# Shaping a minibinder against a MarR family regulator

The target is a MarR family transcriptional regulator from Actinomycetota, and the sequence used here may be a single domain of it. The site is strongly basic: loops rich in arginine and lysine, with a few aromatic side chains among them, lie beside a helix that carries further arginines.

Target sequence: MAAKTTIRVARVYDEPRAEDGQRILVDRVWPRGFRKNDPRVGRWFKDAAPSRELRSWYDHRPERFDEFVARYKDELASPQGAAALEELRELTRGAKTVTLVTATRDVDGSQAAVLAELLASR

Starting minibinder, 93 residues: MTLEEYLEEKLEQARREGKRYEITIRKDGKTVISEQIYDPEEKEFDASILTRDPDGSETLSEMDVTVDDLIDTLLEYMGYAPYADSVSFRNIN

Co-folded model of the target and the binder:
């Protein structure tokens, strides 16, 4: 494939942009206030989301971000996590632009940012 | 009984019976009202959840989710409170 996939991150509550391309929700839990066919959410892919325990421990506390990233990458290295990450790569194969969306207020401190880095680094 | 144990019991009952049930959860002025019916072919609940925050604002969420994911969703919408002030479970249609 000649074209390179652009990976973006966005908050699901922000207005969608035409440049978003394929939108994929990467949260474990469905975002409050969305009906099930709402195009703002896009494809729901929860299998690569952090465990409930890790998300609860992290609770978006920025001082914990480095440890969160390390522990989340450990989860993605498990057999189940690796399979989920590979499935996500396959969903994005051939797309010009993919936007990973999350309900998290600080998208740069979220799992969506970690996944975007992993997808971009190939 | 914790909220998680309550939801596990009642949502399993709703799945097994195949009937539409309303679950109402109240804690600290927040109300979550979940109506769901199980689709045995898709192995998912079709769920509609109204959340009323203490300030009076309301949101409606709709999803198709497994039993376990619906439990997780309701716990998350309640902030993972271990206990509720009140819970109710009733058949609606």
């Amino acid at each position: 494939m000649a074209a390179k996939t652009t990976i973006r991150v966005a908050r699901v509550y922000d207005e969608p942009r035409a440049e978003d391309g394929q939108r994929i929700l990467v949260d474990r839990v469905w975002p409050r206030g969305f009906r099930k066919n709402d195009p703002r959410v896009g494809r729901w892919f929860k299998d690569a989301a952090p465990s409930r325990e890790l998300r609860s421990w992290y609770d978006h506390r920025p001082e914990r971000f480095d440890e969160f990233v390390a522990r989340y990458k450990d989860e993605l290295a498990s057999p189940q996590g690796a399979a989920a990450l590979e499935e996500l790569r396959e969903l994005t194969r051939g797309a010009k632009t993919v936007t990973l969306v999350t309900a998290t207020r600080d998208v740069d401190g979220s799992q969506a940012a970690v996944l975007a880095e992993l997808l971009a680094s190939r | 009984m914790t909220l998680e144990e309550y939801l596990e019991e009642k949502l399993e009952q709703a799945r097994r019976e195949g009937k539409r049930y309303e679950i109402t959860i109240r804690k600290d002025g927040k109300t979550v009202i979940s109506e769901q019916i199980y689709d045995p072919e898709e192995k998912e609940f079709d769920a509609s959840i109204l959340t009323r925050d203490p300030d009076g604002s309301e949101t409606l969420s709709e999803m198709d989710v497994t039993v376990d994911d619906l439990i997780d969703t309701l716990l998350e919408y309640m902030g993972y409170a271990p206990y509720a002030d009140s819970v109710s479970f009733r058949n609606i249609n």

The binder lays its fourth strand along the target loop that runs from R28 to K36. Its second helix reaches the start of that loop, along with the target's K46, R52 and R55. All structures and changes in binding described here are computed predictions, with nothing measured at the bench. Each round applies a swap or a pair of swaps to the parent, meaning the best design so far.

## The strands facing the basic loop

Round 1 makes E62R in the binder's fourth strand, and by the model the result is less likely to bind. In the parent, E62 forms main-chain hydrogen bonds with the target's F34 and K36, while its side chain lies against R35 in a salt bridge. Arginine keeps that main-chain pairing, but loses the salt bridge and a backbone hydrogen bond to the target's W30. It also brings a positive charge close to K36, so repulsion probably adds to the cost.

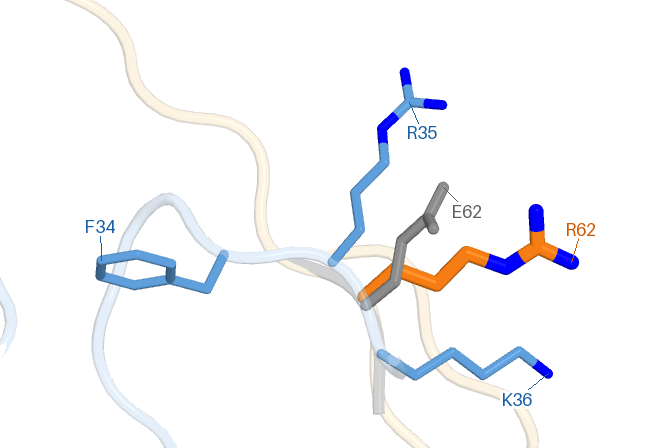
E62R beside the target's F34, R35 and K36, with the old side chain in gray, the new one in orange and target residues in blue. In every panel, a dashed line is a polar contact in that particular model; some don't hold up in repeat predictions, and the text doesn't count them.

In round 2, D46F on the third strand leaves predicted binding about where it was. The aspartate forms a salt bridge with the target's K36, and the phenylalanine rests against that same lysine. Lysine has a long hydrocarbon stem, so nonpolar contact may make up for the lost charge pair. The swap is not kept.

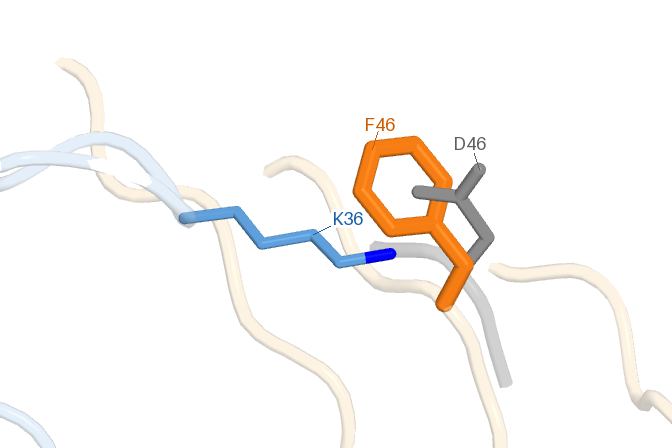
D46F and the target's K36.

Round 3 combines L60Y and E62G in the fourth strand, and the model finds the design about as likely to bind as the parent. Glycine preserves the backbone hydrogen bonds but gives up the side-chain contact with the target's R35. The new tyrosine settles against R35, which the leucine only grazed, and the binder's D69 gains a salt bridge to the target's R28. These gains may offset the loss, or the glutamate may simply be dispensable.

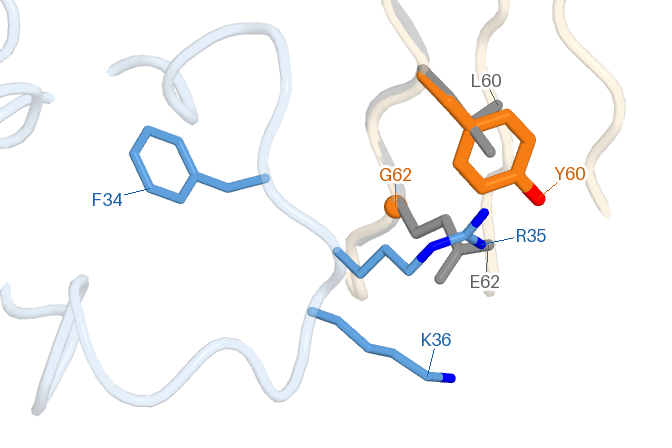
L60Y and E62G alongside the target's F34, R35 and K36.

With E62Y alone, in round 4, the design is far less likely to bind, by the model. Tyrosine maintains the main-chain pairing and still lies against the target's R35, but cannot balance its charge. The backbone hydrogen bond to the target's W30 goes, as does the salt bridge from the binder's D46 to K36, although D69 again picks up R28. Since glycine is tolerated here in the previous pair, I suspect the ring's bulk matters beyond the missing charge.

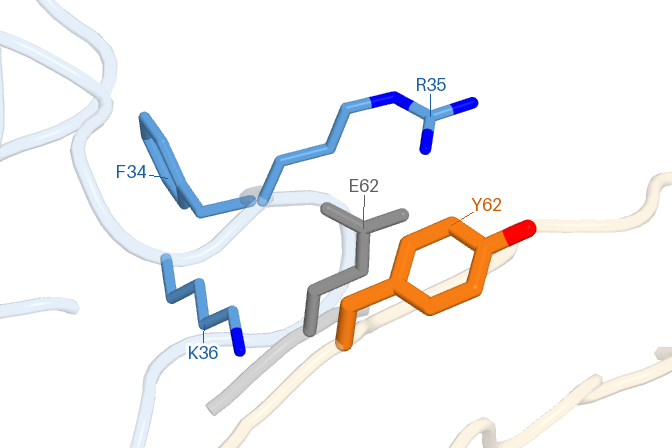
E62Y with the target's F34, R35 and K36.

Round 5 pairs E62A with Y80E, and the modelled chance of binding holds steady. Alanine keeps the main-chain pairing and touches the target's R35 without a salt bridge. In a binder loop, position 80 trades aromatic contact with the target's R52 for a salt bridge to it. A small residue again looks acceptable at 62, though the second swap could be masking a cost.

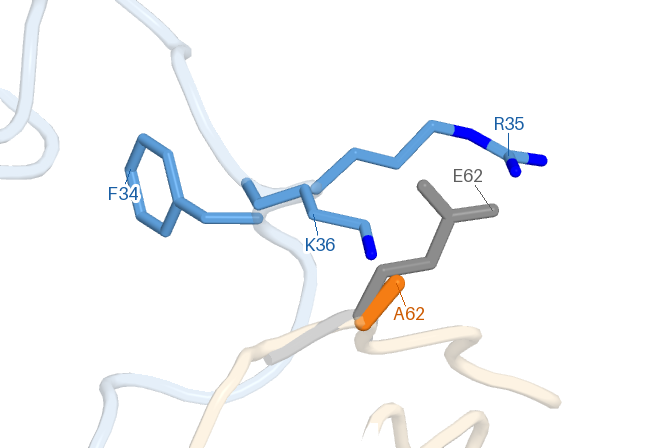
E62A next to the target's F34, R35 and K36.

T51V, on the third strand, makes no appreciable difference to predicted binding in round 6. Threonine and valine have nearly the same shape, and both sit against the target's R32. The threonine's hydroxyl therefore seems to contribute little.

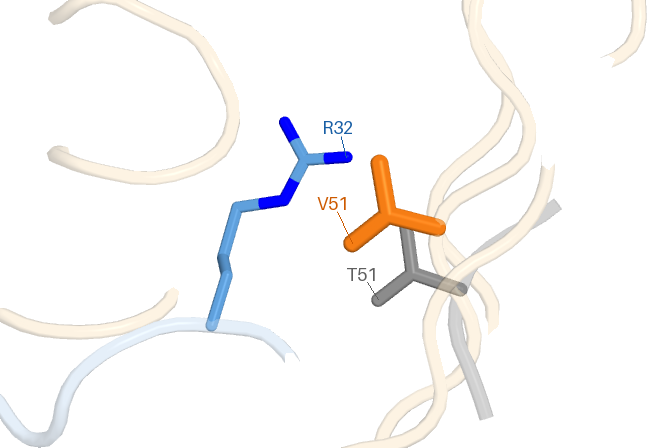
T51V beside the target's R32.

Round 7 tries D46Q, which the model rates about level with the parent. The neutral glutamine loses the salt bridge to the target's K36 and finds no lasting contact in its place. Elsewhere, the binder's D72 loses its bridge to the target's R28. Together with D46F, this suggests that the interface depends little on a charge at position 46.

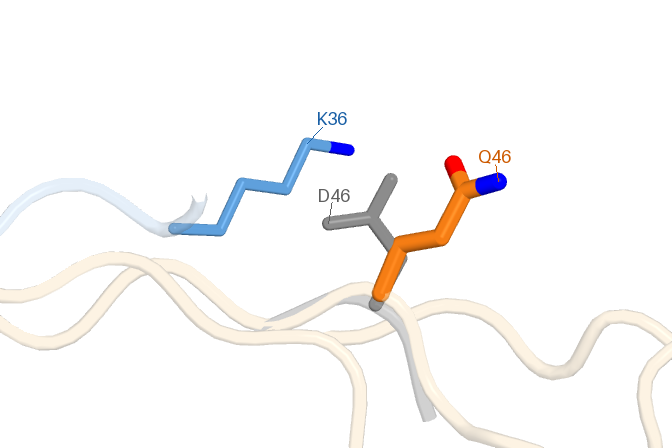
D46Q and the target's K36.

In round 8, M63E in the fourth strand and Y77W in the second helix leave the design neither more nor less likely to bind, by the model. Glutamate lies against the target's W30 much as methionine did. Tryptophan retains the contact with the target's R32, but lacks the tyrosine's hydroxyl and loses the hydrogen bond to the W30 backbone. Meanwhile the binder's D69 gains a salt bridge to R28, and D72 gains packing against R28 and a bridge to R55. Gains and losses may cancel, and the starting design remains the parent.

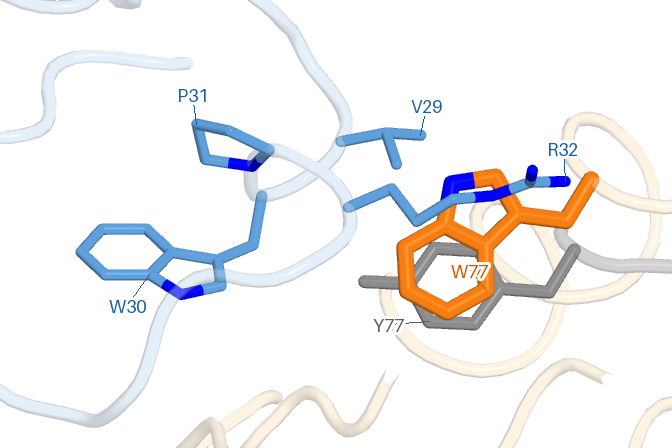
Y77W with the target's V29, W30, P31 and R32.

Round 9 brings E62F, and the model makes binding far less likely. Phenylalanine retains the backbone hydrogen bonds, including the one to the target's W30, and rests on R35 without the salt bridge. The binder's D69 gains a bridge to the target's R28. The contacts alone do not explain so large a drop, but the agreement with tyrosine suggests that an aromatic ring fits poorly here.

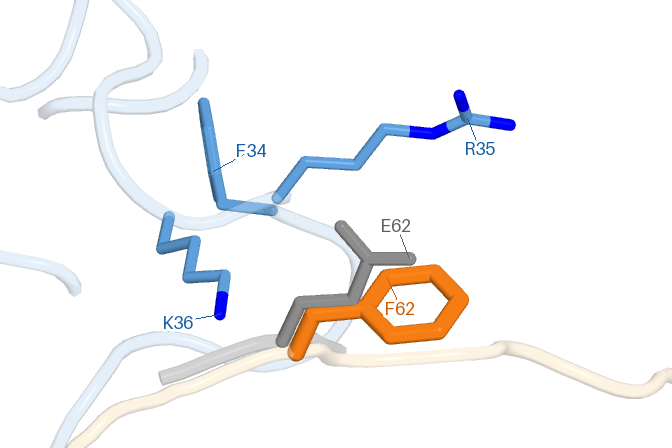
E62F beside the target's F34, R35 and K36.

D53G and E62K come together in round 10, giving a design that is less likely to bind, by the model. Glycine removes the third strand's salt bridge to the target's R32, and the binder's T59 also loses its hydrogen bond to that arginine. Lysine at 62 keeps the main-chain pairing but places a positive side chain against the target's R35, where an acid used to be. Either swap could be responsible, since both make the binder less complementary in charge to this loop.

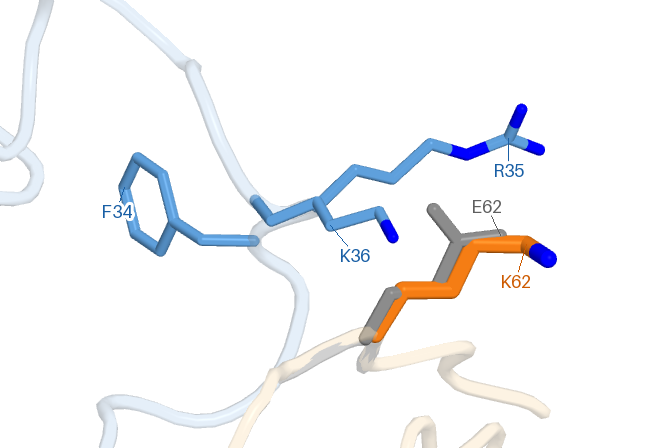
E62K with the target's F34, R35 and K36.

## The first helix and the target's R52

Round 11 makes E4D in the binder's first helix, with essentially no change in predicted binding. Aspartate is shorter by a methylene group, yet still forms the salt bridge with the target's R52. The long, flexible arginine can presumably accommodate either acid.

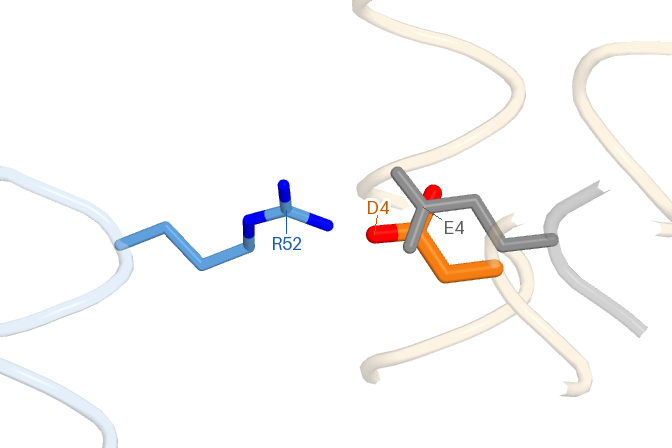
E4D and the target's R52.

## The fourth strand and the second helix

After S61M in round 12, the design is far less likely to bind, by the model. The parent's serine, in the fourth strand, forms a hydrogen bond to the backbone of the target's G33. Methionine loses this bond and presses against W30, R32 and G33. Packing against R32 also shifts from the binder's T51 to T59. My reading is that a long side chain crowds a spot where the target's backbone comes close, so the added contact does not mean a better fit.

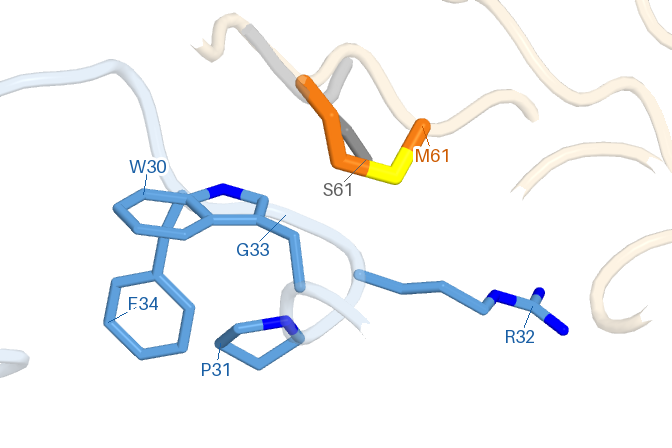
S61M beside the target's W30, P31, R32, G33 and F34.

Round 13 combines S61T with D69W in the second helix, and the modelled likelihood of binding falls. Threonine keeps the hydrogen bond to the target's G33, but the neighbouring E62 loses its main-chain bond to the target's K36. Tryptophan stays against the target's K46 while forfeiting the aspartate's salt bridge, and the binder's D72 gains packing against R28. The branched threonine may disturb the strand, or the lost charge may be what matters; the pair cannot tell us which.

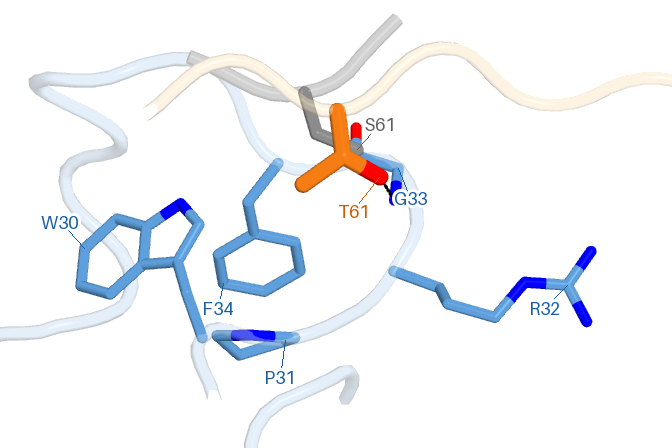
S61T with the target loop from W30 to F34.

In round 14, T59S and V65F, both in the fourth strand, make the design more likely to bind, by the model. Serine preserves the threonine's hydrogen bond to the target's R32. Where valine touched only the target's W44, phenylalanine reaches both W30 and W44, and the binder's M63 now also lies against K36 and W44. The salt bridge from D46 to the target's K36 and the backbone bond from E62 to W30 are lost. Fuller nonpolar packing around the tryptophans is a plausible explanation, although neither swap is tested alone. Both are carried forward in the new parent.

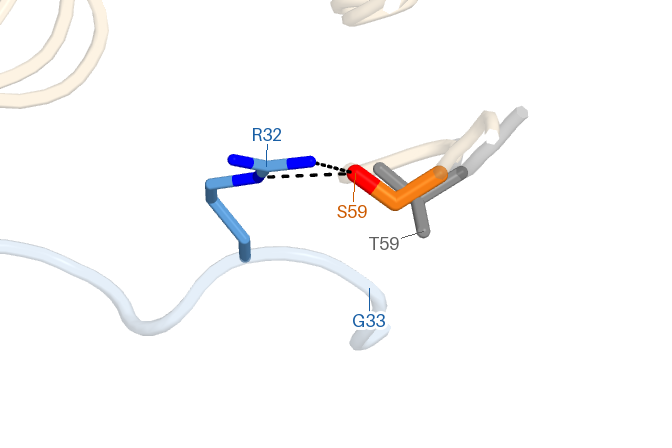
T59S next to the target's R32 and G33.

Round 15 adds D53E and E62Y to that parent, and the model judges binding less likely. The longer acid at 53 still forms a salt bridge with the target's R32, but the binder's S59 loses its hydrogen bond there. Tyrosine at 62 again rests on the target's R35 without pairing with its charge. The result fits the earlier aromatic swaps at 62, though D53E may contribute, and neither is kept.

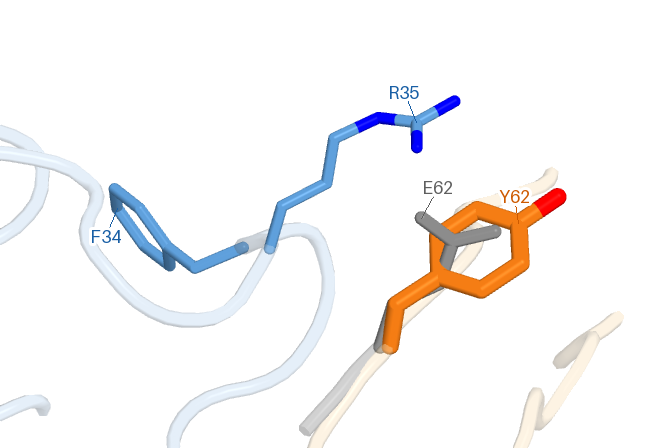
E62Y beside the target's F34 and R35.

Round 16 makes E76G in the second helix, and by the model this design is more likely to bind. The glutamate lay against the target's V29 and formed a salt bridge with R55, whereas glycine only brushes V29. Nearby acids on the binder take up new contacts: D72 bridges to R55 and packs against R28, and D69 bridges to R28.

Glycine usually destabilizes a helix, so this is not an obvious gain. Removing the side chain may let the helix settle against the target, or ease crowding among neighbouring acids, leaving the rest better placed. E76G joins the parent.

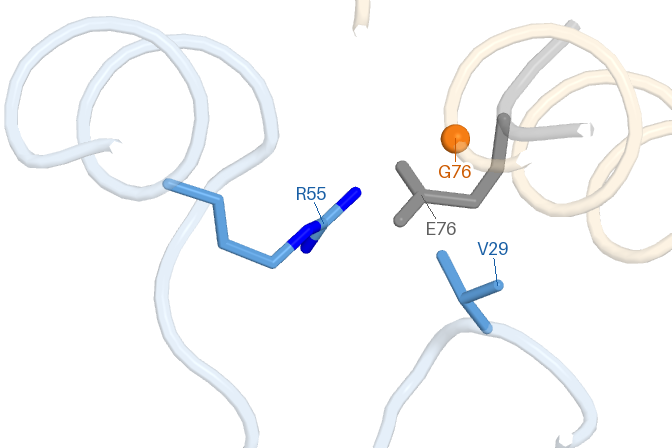
E76G with the target's V29 and R55.

S61A, in round 17, leaves the predicted likelihood of binding about the same and is not retained. Alanine cannot make the serine's hydrogen bond to the target's G33 and sits only lightly against the loop, while the binder's Y77 gains a hydrogen bond to the backbone of the target's R32. Set beside the methionine and threonine results, this suggests that small size matters more at 61 than the hydroxyl does.

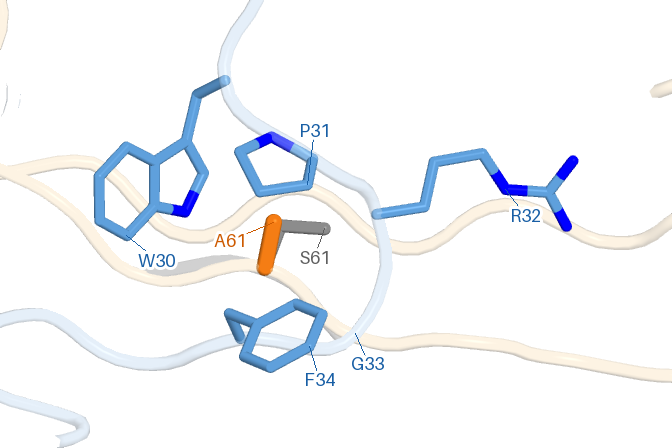
S61A alongside the target loop from W30 to F34.

Round 18 tries S59E, and the model sees no real shift in the chance of binding. The serine's hydrogen bond to the target's R32 becomes a salt bridge, with added packing against R32 and G33, and the binder's E62 regains its backbone bond to W30. R32 already has an acidic partner in the binder's D53, which may be why another adds little. The parent keeps its serine.

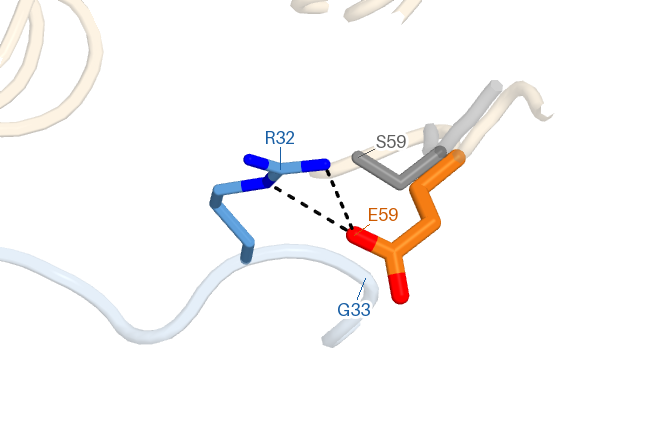
S59E with the target's R32 and G33.

## The interface as a whole

The best design is the one from round 16, carrying T59S, V65F and E76G. By the model, it is far more likely to bind than the starting design, and its interface is predicted with confidence.

Final sequence: MTLEEYLEEKLEQARREGKRYEITIRKDGKTVISEQIYDPEEKEFDASILTRDPDGSESLSEMDFTVDDLIDTLLGYMGYAPYADSVSFRNIN

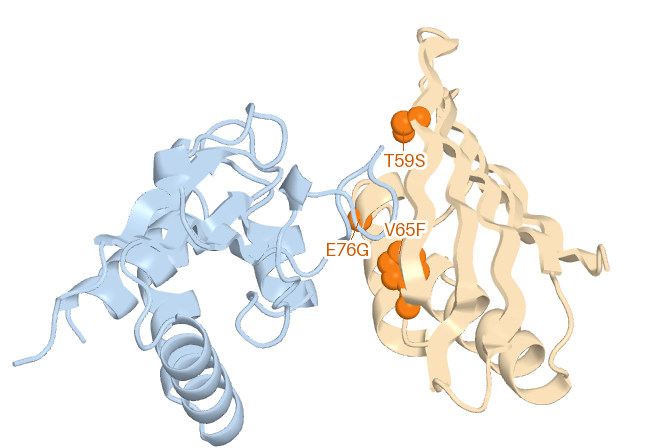
The whole final complex, with the target in pale blue, the binder in pale orange and the side chains that differ from the start as orange spheres.

The predictions favor a binder that pairs a strand with the target's backbone at F34 and K36, and the side chains on that stretch are the most sensitive ones tested. Binder position 61 should be small, either serine or alanine. Glutamate suits position 62, opposite the target's R35, although glycine and alanine are tolerated in the combinations tried. Further along, the favored design sets nonpolar M63 and aromatic F65 against the target's W30 and W44, with the caveat that F65 arrives together with S59.

Around this strand, the predictions favor acids placed to meet the target's positive charges. The binder's D53 pairs with R32, supported by a hydrogen bond from S59 and packing from T51 and Y77, while D64 pairs with K36. On the second helix, D69 serves the target's R28 and K46, and D72 serves R28, R52 and R55, with glycine preferred to glutamate at 76. Either acid works at binder position 4, and position 46 appears not to need one.

The things to avoid, by the model, are aromatic or positively charged residues at 62 and a long side chain at 61. It is also unwise to assume that every possible salt bridge helps: even against so basic a site, predicted binding seems to depend as much on leaving room for a close fit as on matching charges.